The target was the copper amine oxidase-like N-terminal domain-containing protein from Lentisphaera.

Target sequence, possibly a single domain of the protein: MRKNILIFALLSALSFSCINTPANLKNEEGQYVARNGKVIVHLDKQATDLFYPSLKYLADDLGAQITYSSKTKLAMQGKLDKGYEVSIELEQKLKSVCEVRVYSSRHKKPNDILSNQVISELLPLLQ

Starting nanobody (VHH), numbered sequentially along the chain: QVQLVESGGGLVQAGGSLRLSCAASRSDYVALAMGWYRQAPGKQRELVADIDILGNTIYADSVKGRFTIARDNAKNTAYLQMNSLKPEDTAVYYCNALILGGKLRNLWGQGTQVTVSS

All structures and changes in binding described here were predicted by computation, and none was measured.

The first mutant, p.Lys103His in CDR3 of the nanobody, ranked lower than the starting design, which served as the template. Lys103 had made only marginal contact with target Asp61, and the mutant could not be placed reliably on the target. Histidine is shorter than lysine and mostly uncharged at neutral pH, so the swap may have removed a weak attraction to the aspartate.

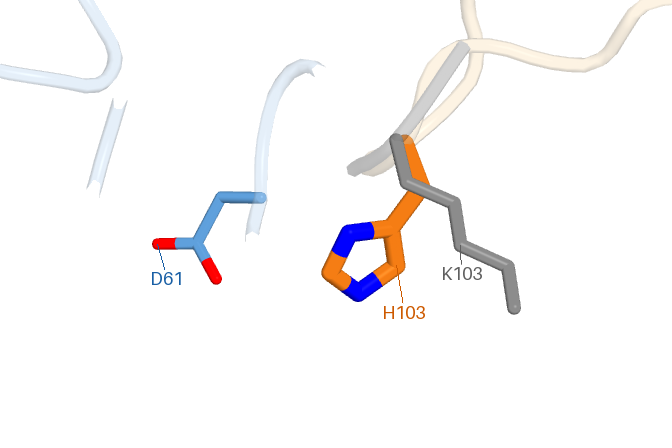
The p.Lys103His swap near target Asp61, with the old side chain in gray, the new one in orange and target residues in blue. Here and below, any dashes link polar atoms that lie close in one sampled model; the description keeps to bonds found in a majority of the models.

The CDR3 swap p.Leu98Trp was predicted to be damaging. In the template, Leu98 lay against target Asp81, Lys82 and Tyr84, where it could cover the aromatic ring and the nonpolar parts of the charged side chains. No dependable binding mode emerged with tryptophan, whose rigid indole may have been a poor fit for a space that suited leucine.

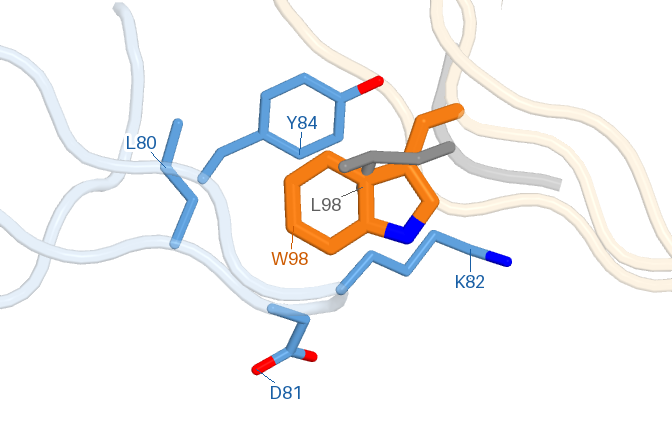
The p.Leu98Trp swap with target Leu80, Asp81, Lys82 and Tyr84.

A smaller residue at the same position, p.Leu98Thr, gave a predicted loss. Threonine is polar and has less reach than leucine, so it would probably cover less of the target surface formed by Asp81, Lys82 and Tyr84. The mutant's orientation was uncertain, but the two swaps together suggested that neither more bulk nor a small polar group suited this site.

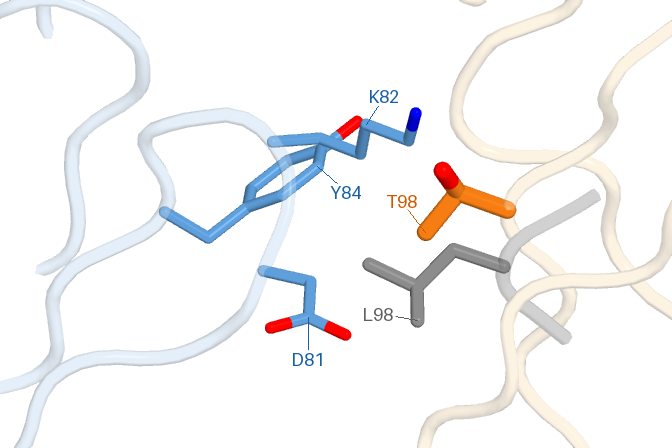
The p.Leu98Thr swap with target Asp81, Lys82 and Tyr84.

In CDR1, p.Val30Tyr was predicted to be tolerated, ranking about level with the template. Val30 had only grazed Ile113 and Gln117 on a target helix, and such a peripheral position might be expected to accept a larger residue. The modelled complex gave no firm evidence of new tyrosine contacts, and the template kept valine.

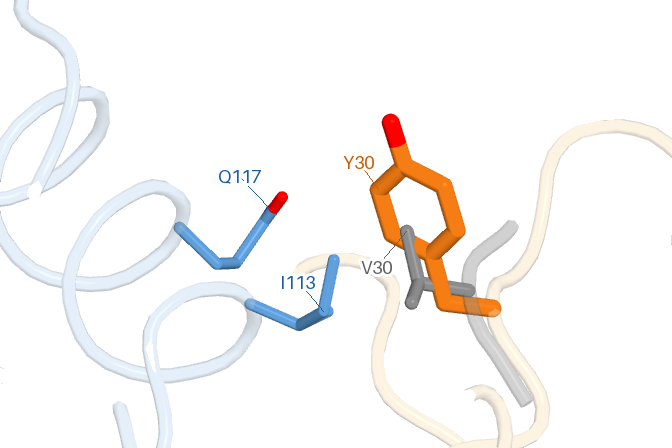
The p.Val30Tyr swap with target Ile113 and Gln117.

Predicted affinity was lower for p.Asp52Thr in CDR2. Asp52 had rested against target Arg106 and formed a salt bridge with it. Although the mutant's contacts could not be established, a neutral threonine cannot supply that charge pairing, which was a likely reason for the decline.

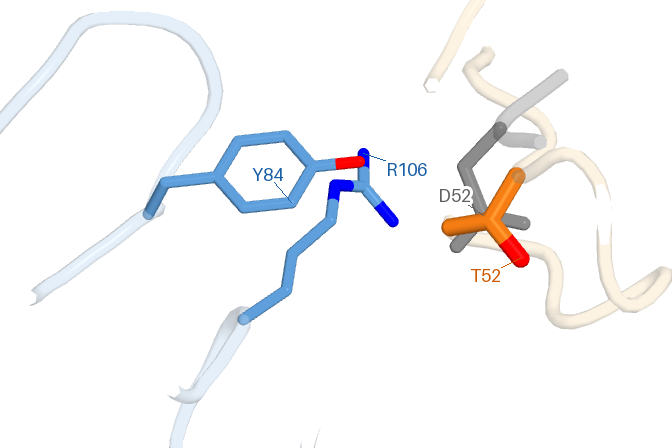
The p.Asp52Thr swap with target Tyr84 and Arg106.

The CDR1 mutant p.Asp28Asn ranked below the template. This swap removed a negative charge while nearly preserving side-chain shape. Asp28 had no persistent contact with the target and the mutant had no well-defined placement, so the contacts did not explain the result.

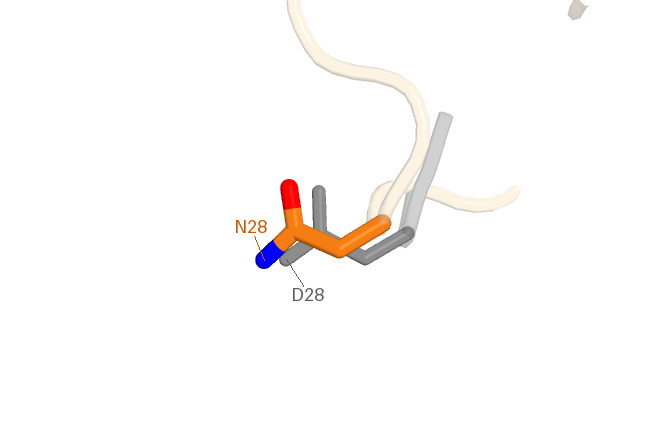
The p.Asp28Asn swap, with no target residue near enough to be drawn.

The swap p.Leu98Val in CDR3 was expected to reduce affinity. Valine kept the hydrophobic character of the leucine that had met target Asp81, Lys82 and Tyr84, but it is shorter and branches closer to the backbone. Like the tryptophan and threonine mutants, it yielded no trustworthy complex. The series implied that hydrophobicity alone was insufficient and that leucine's length and shape mattered.

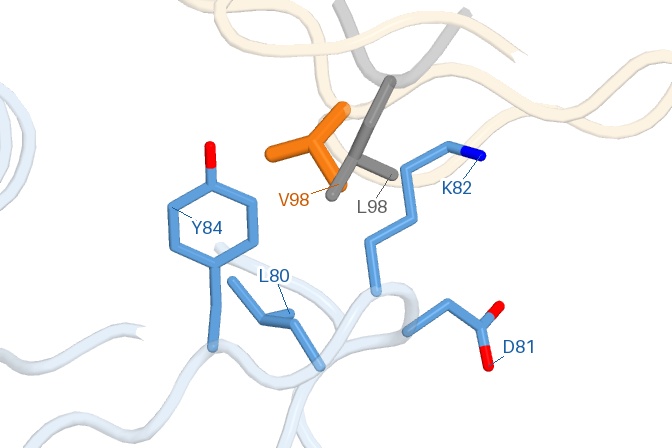
The p.Leu98Val swap with target Leu80, Asp81, Lys82 and Tyr84.

A predicted loss followed p.Asn106Asp, also in CDR3. The nanobody's Asn106 had been hydrogen-bonded to target Asp81, an arrangement suited to an amide that can donate a hydrogen bond. Aspartate normally cannot donate one and would bring a negative charge next to another. Repulsion was therefore plausible, although the mutant's geometry remained unresolved.

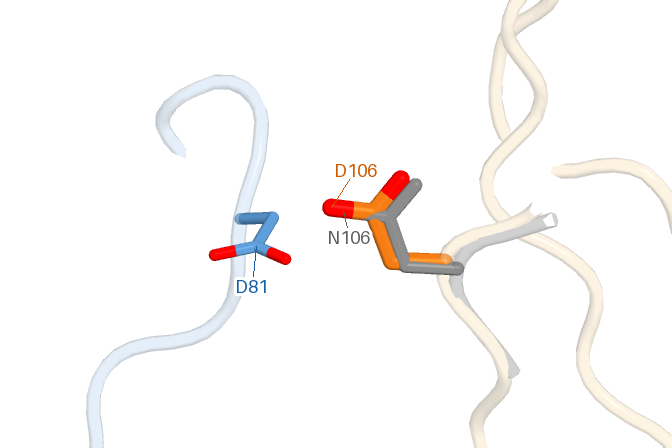
The p.Asn106Asp swap with target Asp81.

In CDR2, p.Asp50Gln was predicted to be damaging. Asp50 had formed salt bridges with target Lys82 and Arg106, placing its carboxylate between positive charges. Glutamine is longer and neutral, and the mutant did not settle into a credible binding mode. Together with the result at position 52, this suggested that the target's basic patch favored acidic partners.

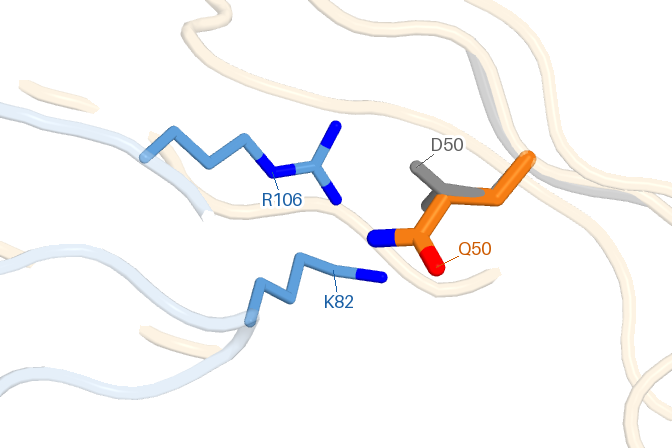
The p.Asp50Gln mutant laid onto the template's pose, with target Lys82 and Arg106.

The CDR3 mutant p.Leu100Trp ranked lower than the template. Leu100 had nestled against Leu62 and Gln117, both in helices of the target. The indole may have been too large or too inflexible for that surface, but the mutant's position was too uncertain to identify a specific clash.

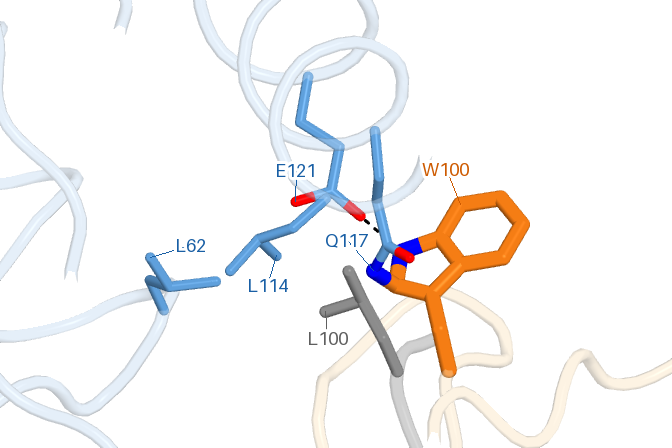
The p.Leu100Trp swap with target Leu62, Leu114, Gln117 and Glu121.

With p.Leu54Thr in CDR2, predicted affinity was lower. Leu54 had leaned against target Asn111, and the shorter threonine may have been unable to maintain that contact in the starting orientation. No reliable structure was available to check this, and the starting design remained the template.

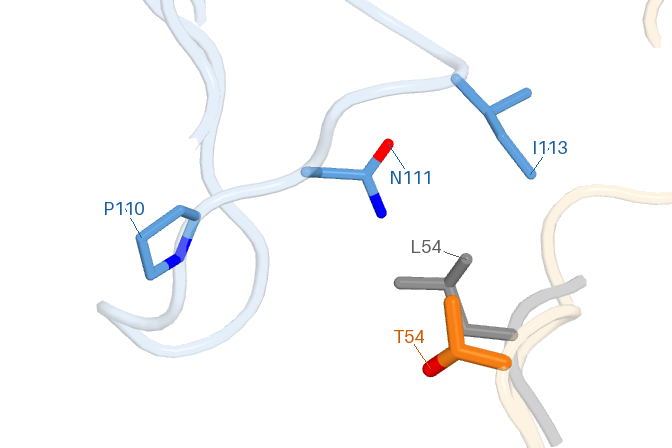
The p.Leu54Thr swap with target Pro110, Asn111 and Ile113.

The CDR2 swap p.Ile58Asn produced a large predicted gain. Ile58 had only brushed His107 in a target loop, whereas Asn58 sat against it. A polar amide may be a better neighbor for the imidazole than a branched hydrocarbon, although no hydrogen bond between them was identified.

The nanobody also shifted on the target. Its Leu32 gained contact with target Ile113 while losing both its packing and its backbone hydrogen bond with target Tyr84. Framework Tyr37 came against target Asp81 and formed a hydrogen bond to the backbone of target Lys82, while the nanobody's Asp50 lost its salt bridge to that lysine. The gain thus probably reflected the rearranged interface as well as the local contact, and it showed that an individual salt bridge could be given up in a more favorable pose. This mutant became the template.

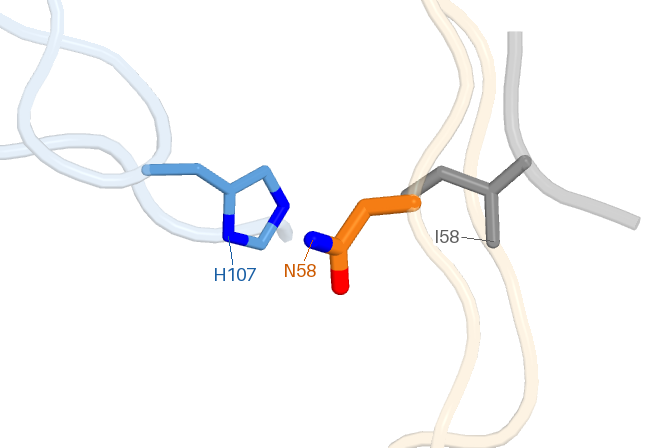
The p.Ile58Asn swap with target His107.

On the template carrying Asn58, p.Leu54Thr was predicted to be advantageous. In the shifted pose, Leu54 lay against target Ile113 rather than Asn111, and Thr54 retained only a glancing contact with the isoleucine. Reduced contact did not itself explain the gain, though a smaller, more polar residue may have sat more comfortably at this edge of the new interface. The same swap had ranked lower in the starting design, so its effect depended on the residue at position 58, presumably through the pose. Thr54 was carried forward with Asn58 in the new template.

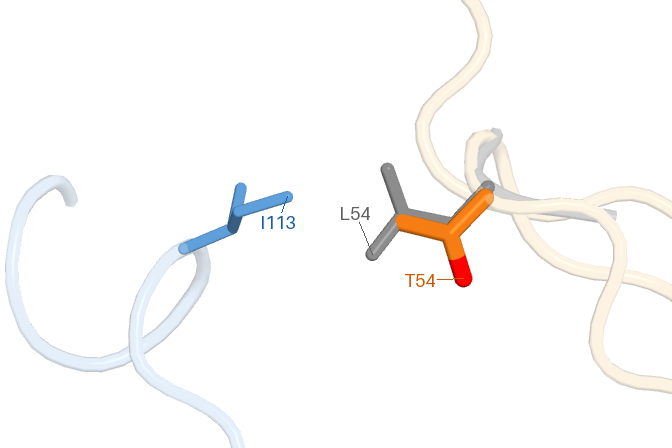
The p.Leu54Thr swap in the Asn58 template, with target Ile113.

In CDR3, p.Ala97Arg was expected to reduce affinity sharply. Ala97 had been just within reach of target Lys82, and the arginine mutant could not be assigned a convincing orientation. A long, positively charged side chain might have repelled the lysine or disturbed the base of the nanobody loop, between the contacting residues Asn96 and Leu98.

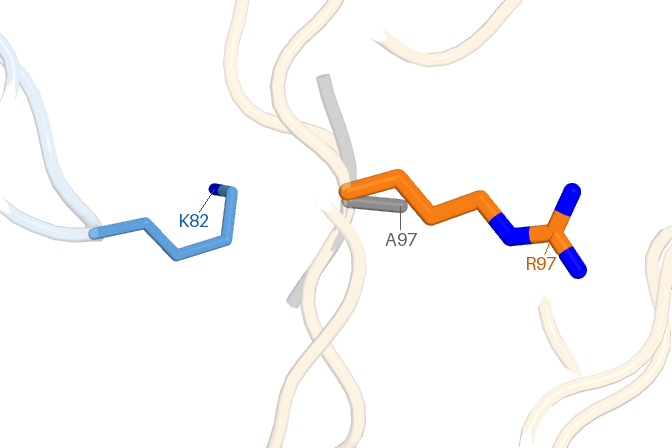
The p.Ala97Arg mutant laid onto the template's pose, with target Lys82.

The CDR1 mutant p.Ala33Thr ranked far lower than the template. The methyl group of Ala33 had fitted against target Lys82 and Tyr84. Threonine adds a hydroxyl and another methyl close to the backbone, and the large predicted loss suggested that there was little room for them. How this mutant would sit on the target was unclear.

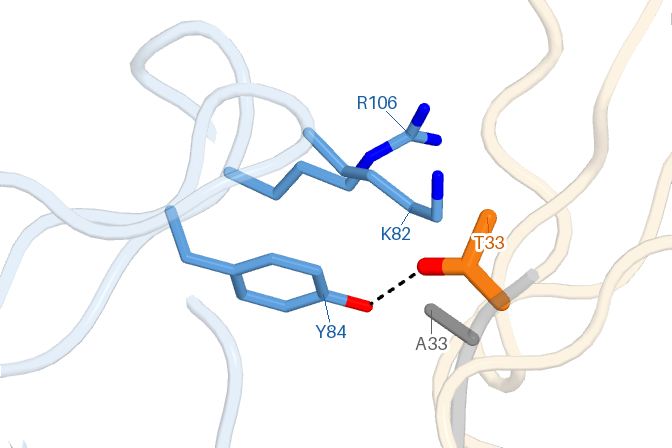
The p.Ala33Thr swap with target Lys82, Tyr84 and Arg106.

The best design overall combined p.Ile58Asn and p.Leu54Thr. It ranked far higher than the starting nanobody, and its interface was predicted with moderate confidence.

Final sequence: QVQLVESGGGLVQAGGSLRLSCAASRSDYVALAMGWYRQAPGKQRELVADIDITGNTNYADSVKGRFTIARDNAKNTAYLQMNSLKPEDTAVYYCNALILGGKLRNLWGQGTQVTVSS

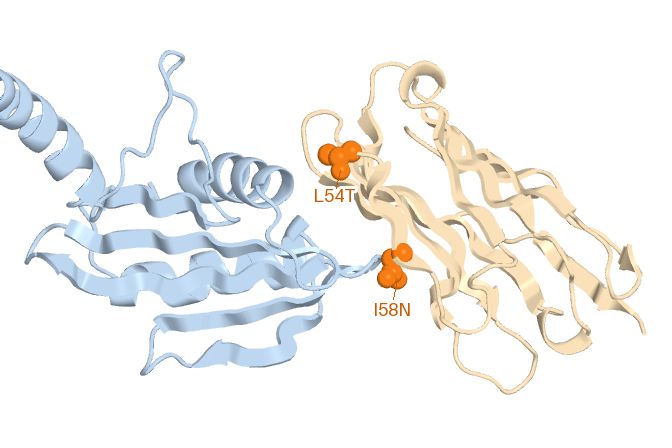
The whole final complex, with the target in pale blue, the nanobody in pale orange and the side chains that differ from the start as orange spheres.

Taken together, the predictions favored a binder with acidic and polar CDR2 residues facing target Arg106 and His107. In the final design, Asp50 and Asp52 formed salt bridges with the arginine, and Asn56 joined it through a backbone hydrogen bond. Asp50 also hydrogen-bonded to the histidine, with Asn58 alongside. Threonine was preferred to leucine at position 54 only once Asn58 was present.

Around target Asp81 and Lys82, the predictions favored neutral hydrogen-bonding groups. The nanobody's Asn106 bonded to the aspartate and its Asn96 and Tyr37 to the lysine, while framework Trp108 added packing against the aspartate. Nonpolar contacts appeared to need closely matched sizes, with a small Ala33 against target Lys82 and Tyr84, and Leu98 against Tyr84. Leucines also covered the target helices: Leu32 met Ile113, Leu100 met Gln117, and Leu104 met Leu62 and Gln117 while making a backbone hydrogen bond with Glu121.

The predictions disfavored neutral replacements for the nanobody's Asp50 and Asp52, an acid at its position 106, arginine at 97, added bulk at 33, 98 or 100, and shorter residues at 98. Replacing Asp28 or Lys103 was also unfavorable despite their having little or no target contact. Most of these preferences were tested only in the starting pose and, as position 54 showed, could change when the binder shifts.